# Substitutions in a nanobody against a bacterial acetyltransferase

Target, a bacterial acetyltransferase or one domain of it: MNEVRDNRAEQEFTLEVDGERAVAAYQLYGDEIVFTHTVVPPAIEGRGVGSRLIRVALDSARDRGLKVLPQCPFVADFIRKHPGYRDLVG

Starting nanobody: QVQLVESGGGLVQAGGSLRLSCVVSGSIDSKYIMGWYRQAPGKQRELVAAIYSSGRTFYVDSVKGRFTISKDNAKKTVYLQMNSLKPEDTADYFCNLFTLSPSLPDVWGQGTQVTVSS

A model of the two together, with the target as the first chain:
């Protein structure tokens, strides 16, 4: 079982599944984290990979006291559907 | 539905100022984020500044101290005051509306061009 990793030098969260790599890219500006785009390779779509990735990324933002700007549509939609993360937006 | 219309772009000399306006038509949620983004030719669209429905503002480092985002609730308008403009600020500027409502899509304007000559 692979873990979601925060690759801070590259400013991206990653999760590897079956040799494929899902990515949630971000930019940090002080206490604000901006999620810019999310990529889940077609080979691993429909398996909850994107949701696992974003859940860990948002939990990390909460633990670090960051506010989230969900520029990425995937992250935005995830927050809309999961009310427990809505407090992170502004 | 909701539409965003930008205006105020144009050609200006370096060191000059412009004010962009984004007029919102339609009904929006009481909780939202409005943002200004920009896109230079051949580059990805990037965040410039954002204003929350609460009034909280956010700026990327490259524009802090030079740009001010504000809103006028009565006019349903968000502004970007751009001072001390530099050639690297040249781009198409887009207004964006994000809401937490699951039933409303994110909304983008058509953009307004800003060209800063040296």

The site spans the target's strand residues Tyr29, Glu32, Val34 and Lys67 to Pro70, loop residues Gln71 and Gly90, and helical residues including Ala76, Ile79, Arg80, Lys81, Arg86 and Val89. Numbering is sequential along each chain, not by an antibody scheme, and substitutions are always in the binder. All structures and binding effects here are computed predictions, not measurements.

## Tyr52Trp + Phe58Ala

In CDR2, Tyr52 hydrogen-bonds to target Glu32 and touches Gly90, while Phe58 lies against target Tyr29, Glu32, Val34 and Leu69. Does this pair strengthen or weaken the predicted grip?

It weakens it, and the variant has no reliable placement. Losing the tyrosine hydroxyl or most of the side chain at 58 could be responsible. The starting design remains the current lead.

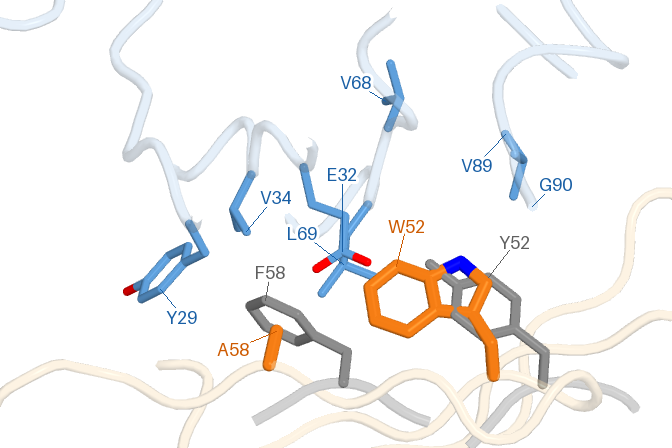
Tyr52Trp + Phe58Ala near target Tyr29, Glu32 and Val34, with old side chains gray, new ones orange and target residues blue. Each close-up shows one of several predicted models, with close polar atoms joined by dashes; a bond that most other predictions lack is treated as absent in the text.

## Phe98Ile

Phe98, in CDR3, rests on target Pro70, Ala76 and Arg80. Is the isoleucine variant predicted to be better, worse or tied?

Better, and it becomes the current lead. Ile98 keeps the Pro70 contact, and binder Ile33 now reaches that proline too. A smaller hydrophobic side chain may let neighboring loops settle closer.

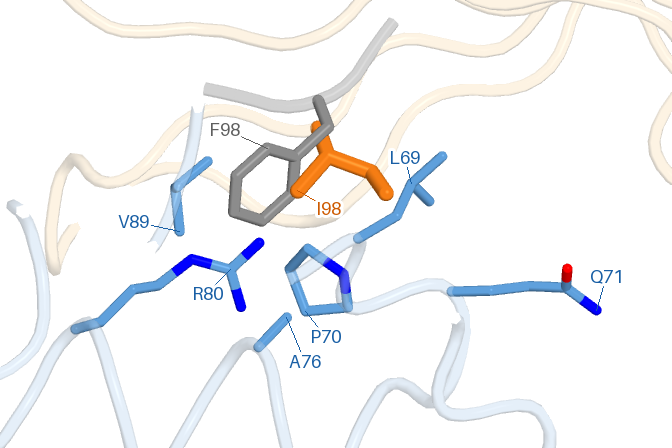
Phe98Ile with target Pro70, Ala76 and Arg80.

## Tyr52Leu + Arg56Pro

Tyr52 bonds to target Glu32 and touches Val89 and Gly90. Its CDR2 neighbor Arg56 forms a salt bridge with Glu32 and lies against target Lys67. Does the pair make the modelled binder stick better?

No, predicted binding is far worse, with no dependable pose. Neither replacement can hydrogen-bond to the glutamate through its side chain, and proline may also distort the loop. Both are dropped.

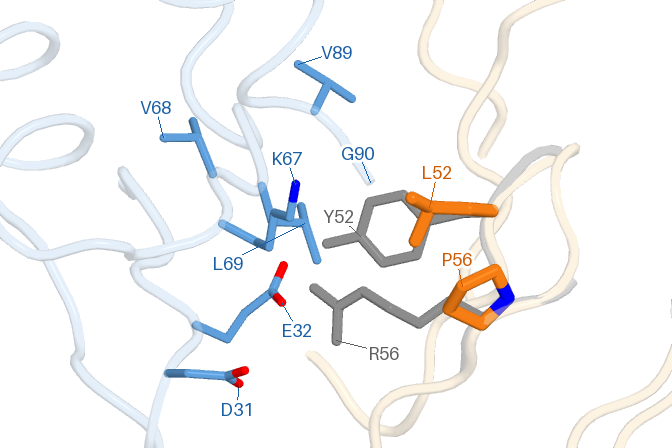
Tyr52Leu + Arg56Pro laid onto the earlier design's pose, near target Glu32 and Lys67.

## Ile33Asn + Leu104Val + Asp106Gly

Ile33, in CDR1, sits against target Leu69, Pro70 and Val89. In CDR3, Leu104 grazes target Arg80 and Asp106 forms a salt bridge with it. Would predicted binding suffer?

Yes, severely, and the model cannot place the variant with confidence. A polar asparagine on a hydrophobic patch is a plausible cause, though the lost salt bridge or the valine may contribute. The current lead stands.

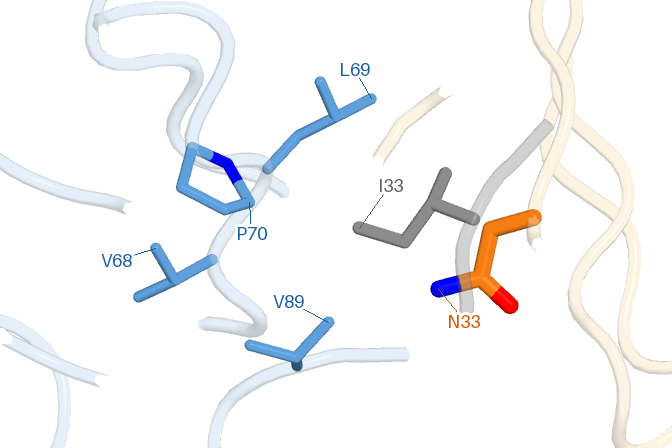
Ile33Asn with target Leu69, Pro70 and Val89.

## Phe58Tyr + Asp106Glu

Phe58 contacts target Tyr29, Glu32 and Val34, and Asp106 pairs with target Arg80. Is this variant likely to gain or lose affinity?

It is predicted to lose a great deal, leaving no trustworthy pose. Although both substitutions are conservative, each lengthens a side chain and might crowd the interface. Neither is kept.

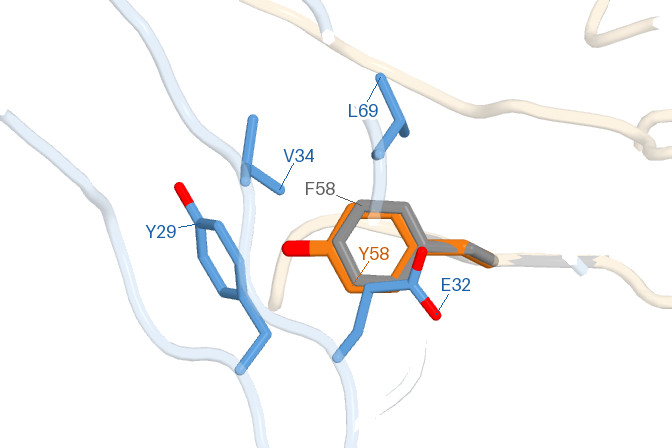
Phe58Tyr laid onto the earlier design's pose, beside target Tyr29, Glu32 and Val34.

## Phe58Val

The same phenylalanine, against target Tyr29, Glu32 and Val34, now changes alone. Is valine a predicted gain, loss or wash?

A gain, and it joins the current lead. Val58 still touches Tyr29 and Glu32, and binder Tyr52 adds a hydrogen bond to the backbone of target Val68. A compact side chain may let CDR2 seat better against the strands.

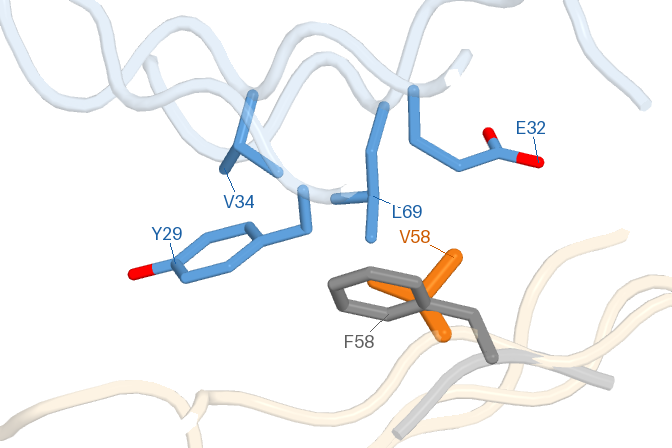
Phe58Val with target Tyr29, Glu32, Val34 and Leu69.

## Tyr52Val

Tyr52 now bonds to target Glu32 and the Val68 backbone while resting on Val89 and Gly90. Does valine tighten or loosen the modelled grip?

It loosens it, so tyrosine stays. Val52 only brushes Val89 and Gly90, and binder Ile98 loses its packing on target Pro70. Binder Ala50 gains target Leu69 and binder Arg56 bonds to the target's Val89 backbone, but these apparently cannot replace the tyrosine's reach and hydrogen bonds.

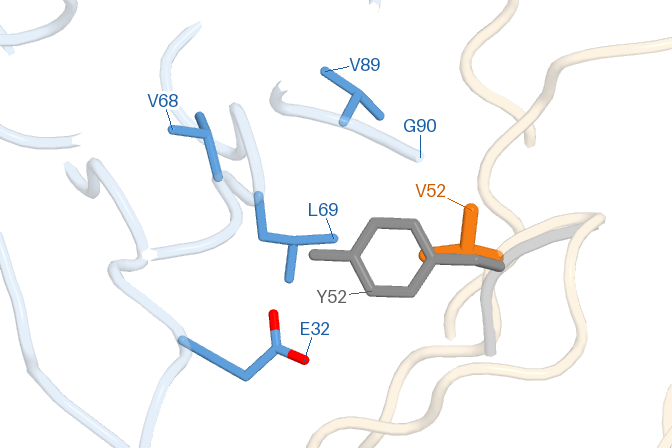
Tyr52Val with target Glu32, Val68, Val89 and Gly90.

## Leu100Phe + Pro102Arg

In CDR3, Leu100 contacts target Arg86 and Val89, while Pro102 skims Arg80 and Arg86. Does the variant come out better, worse or level in the prediction?

Better, and both substitutions are carried forward. Phe100 spans target Pro70, Ile79, Arg86 and Val89, and its backbone bonds to Arg86. Binder Lys31 also gains Arg86, and binder Leu47 gains target Leu69. Arg102 only grazes Arg80, which suggests, without proving, that the ring supplies the benefit by filling a hydrophobic hollow.

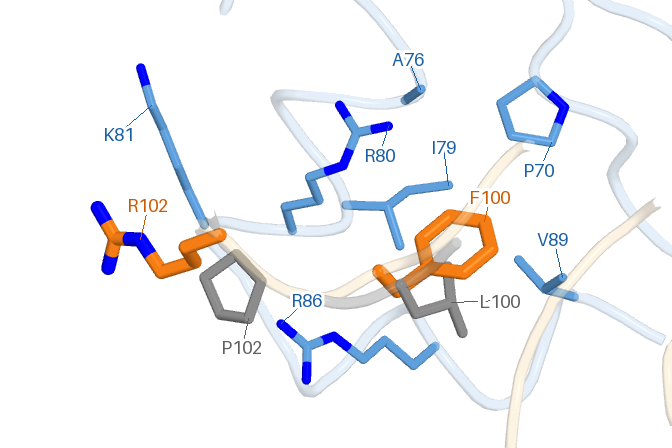
Leu100Phe + Pro102Arg with target Pro70, Ile79, Arg80, Arg86 and Val89.

## Tyr52Val + Arg102Leu

Tyr52 retains its bonds to target Glu32 and Val68, and Arg102 lightly touches target Arg80. Is this pair expected to improve binding?

No, predicted binding worsens, and the current lead is unchanged. Val52 barely reaches target Val89, Leu102 has no stable contact, and binder Lys31 and Leu47 lose packing. The result resembles Tyr52Val alone, so the missing tyrosine is the likelier cause.

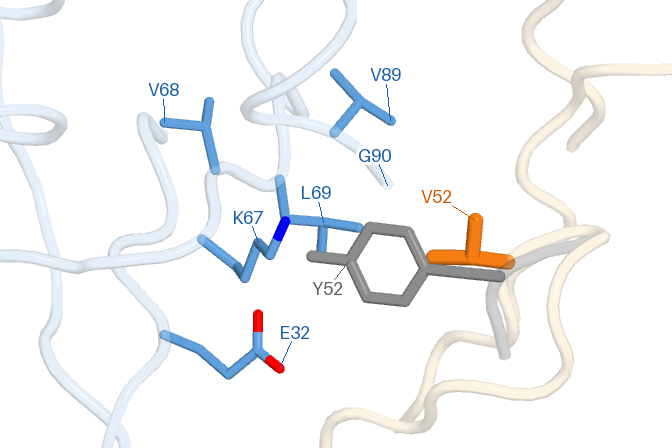
Tyr52Val with target Glu32, Val68 and Val89.

## Phe100Gln

Phe100 lies among target Pro70, Ile79, Arg86 and Val89. Would glutamine hurt modelled binding?

Yes, badly, and phenylalanine is retained. Gln100 touches only Arg86, the backbone bond disappears, and binder Lys31 and Leu47 lose contacts. A polar amide is probably a poor match for this largely nonpolar hollow.

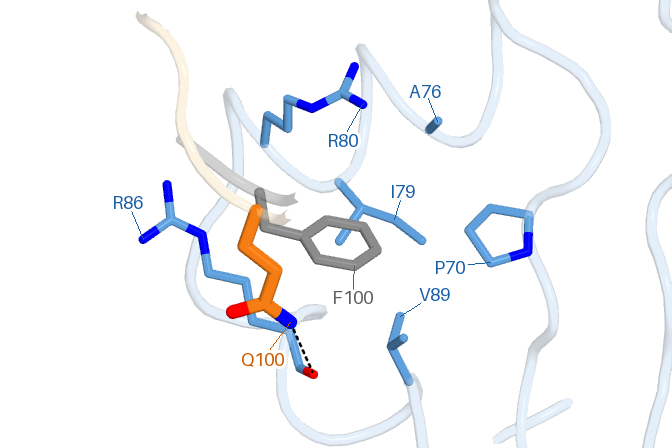
Phe100Gln with target Pro70, Ile79, Arg86 and Val89.

## Lys31Ile + Tyr52Val + Phe100Leu

Lys31, in CDR1, touches target Arg86 and Val89 and bonds to the latter's backbone. Tyr52 holds target Glu32 and Val68, and Phe100 occupies the hollow by target Ile79. Should affinity rise or fall?

It is predicted to fall, so the set is discarded. Ile31 makes no lasting contact, Val52 keeps only Val89, and Leu100 touches target Ala76 and Val89 but loses Pro70 and Ile79. Removing both rings probably costs packing and hydrogen bonds, though the shares cannot be separated.

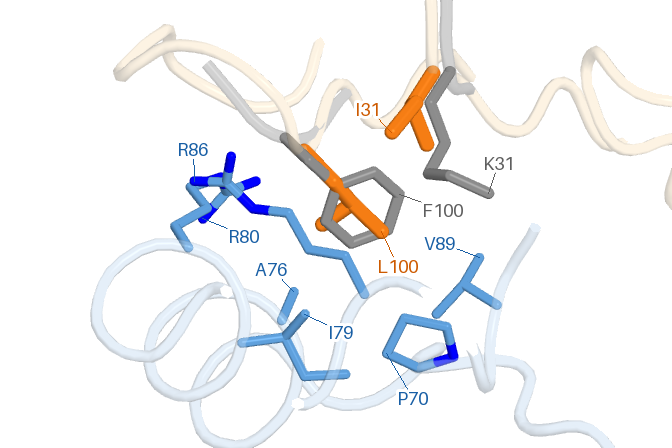
Phe100Leu and Lys31Ile with target Pro70, Ile79, Arg86 and Val89.

## Lys31Ile + Thr99Gly + Arg102Leu

Lys31 contacts target Arg86 and Val89. In CDR3, Thr99 bonds through its backbone to target Arg80, which Arg102 grazes. Is the computed result a gain, a loss or a wash?

A gain, and all three enter the current lead. Gly99 keeps the backbone bond, Ile31 and Leu102 make only glancing contacts, and some packing on target Gly90 and Arg86 is lost. The contacts do not explain the improvement. Removing positive charges near the target's arginines may help, as may glycine's flexibility.

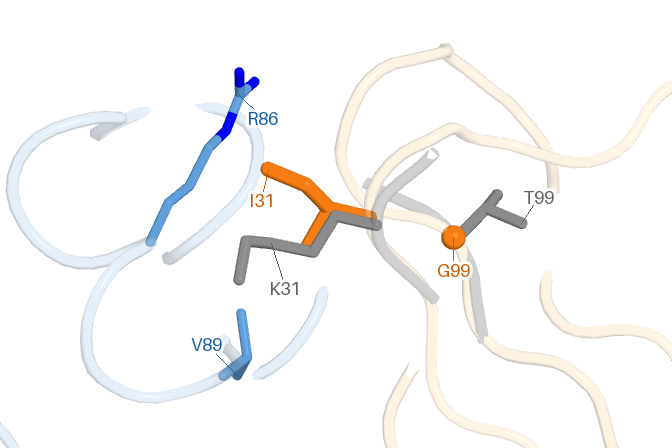
Lys31Ile and Thr99Gly with target Arg86 and Val89.

## Leu104Asp

Leu104 makes only slight contact with target Arg80. Does aspartate strengthen or weaken the predicted hold?

Neither, it is essentially unchanged, and the current lead keeps leucine. Asp104 bonds to Arg80 through its backbone, with no salt bridge. Binder Tyr52 gains a bond to the target's Leu69 backbone, and binder Leu102 meets target Lys81. Added contacts need not bring a net benefit.

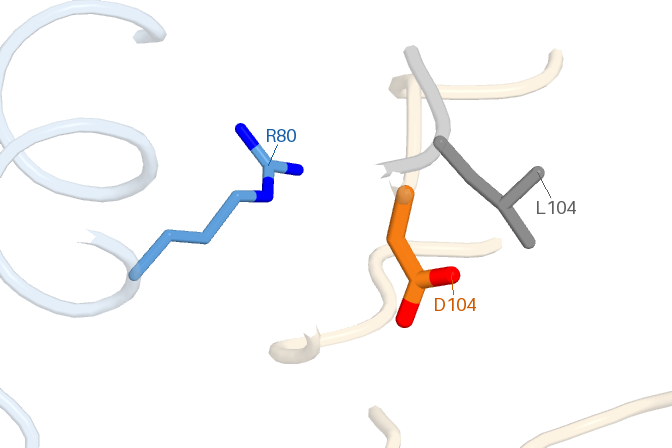
Leu104Asp with target Arg80.

## Phe100Leu

Phe100 now touches target Pro70, Ala76, Ile79 and Val89, with its backbone bonded to Arg86. Is leucine alone predicted to be better, worse or equal?

Worse, so the ring stays. Leu100 retains only Val89, and new contacts from binder Ile31, Ile33 and Tyr52 do not compensate. Hydrophobicity seems insufficient here without the size and shape to span the hollow.

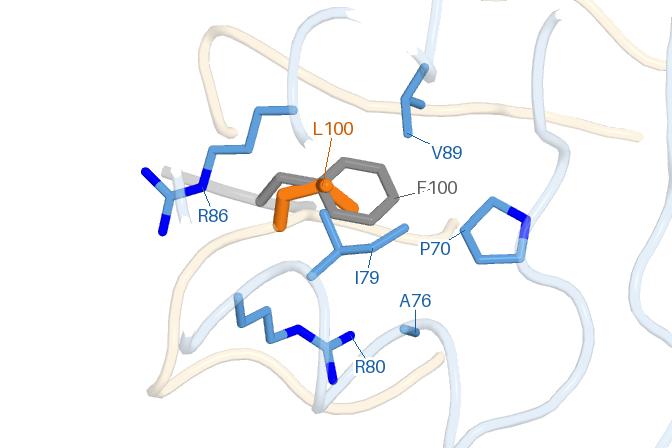
Phe100Leu with target Pro70, Ala76, Ile79 and Val89.

## Ile31Leu + Leu104Asp + Pro105Gly + Asp106Gln

Ile31 brushes target Val89, Leu104 brushes target Arg80, Pro105 has no regular contact, and Asp106 forms a salt bridge with Arg80. Do these substitutions help the modelled binder stick?

Yes, predicted binding improves, making this the current lead. Leu31 settles on target Arg86 and Val89, and binder Leu102 reaches target Lys81. The salt bridge is gone, but the backbones of Asp104 and Gly105 bond to Arg80, and Gln106 bonds to the target's Gln71 backbone. Glycine may free the loop to adopt this arrangement. Leu104Asp alone made no clear difference, so the gain seems to need at least one of its companions.

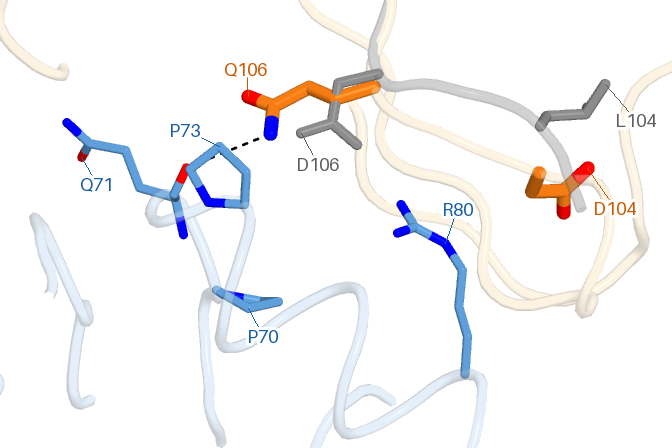
Asp106Gln and Leu104Asp with target Gln71 and Arg80.

## Ile98Pro + Ser101Gln + Asp104Glu

In CDR3, Ile98 lightly touches target Leu69, Pro70, Gln71, Ala76 and Arg80. Ser101 skims target Arg80 and Arg86, and the Asp104 backbone bonds to Arg80. Would binding be expected to suffer?

Yes, the predicted loss is large, and none is kept. Pro98 only grazes Leu69 and Pro70, Gln101 and Glu104 make no stable contact, and binder Leu31 leaves target Arg86 and Val89. Despite some new contacts elsewhere, CDR3 may be bent out of shape, with proline a plausible but untested cause.

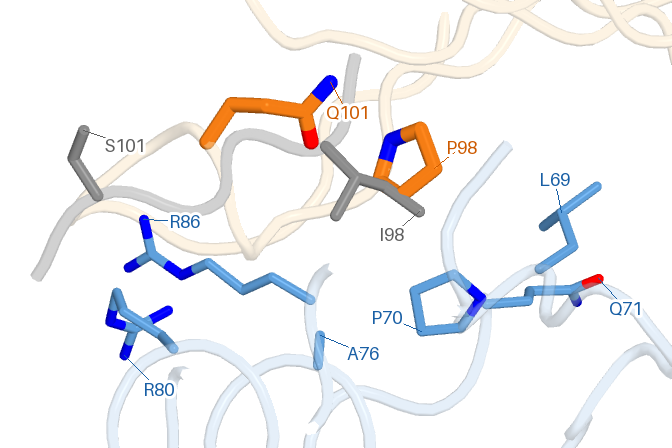
Ile98Pro and Ser101Gln with target Leu69, Pro70, Arg80 and Arg86.

## Phe100Arg

Phe100 rests on target Pro70, Ile79 and Val89 and keeps its backbone bond to Arg86. Is arginine likely to add or cost affinity?

It is predicted to cost a great deal, and no credible pose emerges. It would probably put a positive charge in a nonpolar hollow flanked by target Arg80 and Arg86. The current lead keeps phenylalanine.

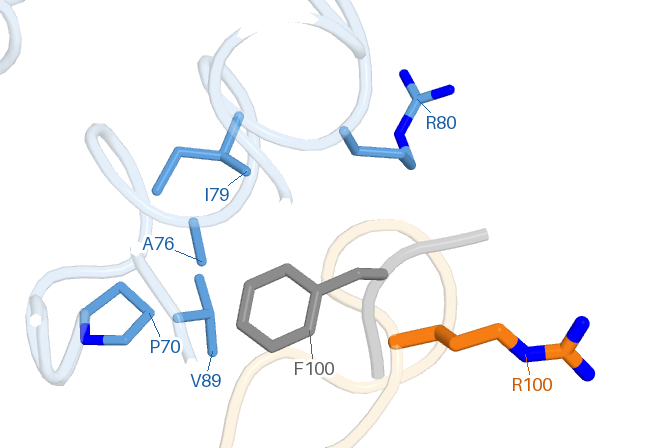
Phe100Arg with target Pro70, Ile79, Arg80 and Val89.

## The resulting design

The best design overall carries Lys31Leu + Phe58Val + Phe98Ile + Thr99Gly + Leu100Phe + Pro102Leu + Leu104Asp + Pro105Gly + Asp106Gln. Its interface is modelled with confidence, and it is predicted to bind far better than the starting nanobody.

Its sequence: QVQLVESGGGLVQAGGSLRLSCVVSGSIDSLYIMGWYRQAPGKQRELVAAIYSSGRTVYVDSVKGRFTISKDNAKKTVYLQMNSLKPEDTADYFCNLIGFSLSDGQVWGQGTQVTVSS

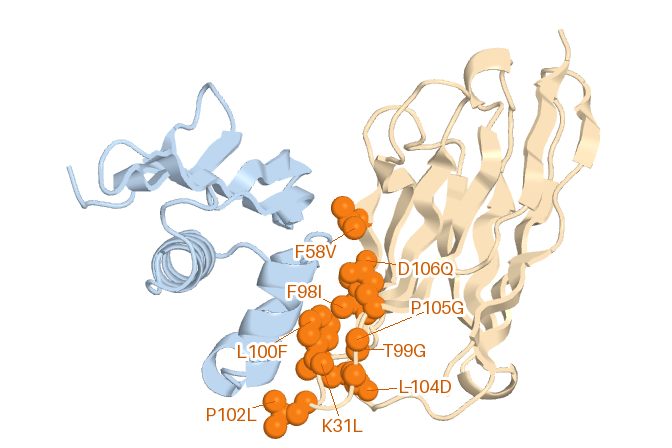
The whole final complex, with the target pale blue, the binder pale orange and side chains that differ from the start as orange spheres.

## What this target wants from a binder

The predictions favor two aromatic anchors in the binder. Phe100 fills the hollow formed by target Pro70, Ile79 and Val89, where leucine does worse and glutamine or arginine far worse. Tyr52 combines packing with hydrogen bonds to target Glu32 and the Val68 backbone, and every variant replacing it fares worse.

Around them, the predictions favor compact hydrophobic side chains, with valine at 58 and isoleucine at 98 each outperforming phenylalanine. Binder Leu31, Ile33, Leu47 and Ala50 cover the patch around target Leu69 and Val89. Target Arg80 is held by the CDR3 backbone at 99, 104 and 105, so the original salt bridge appears dispensable when other bonds replace it.

The predictions argue against shrinking either anchor or placing polar or charged groups at 100. More tentatively, since these substitutions came only in groups, they discourage asparagine at 33, proline at 56 or 98, and positive charges facing the target's arginines.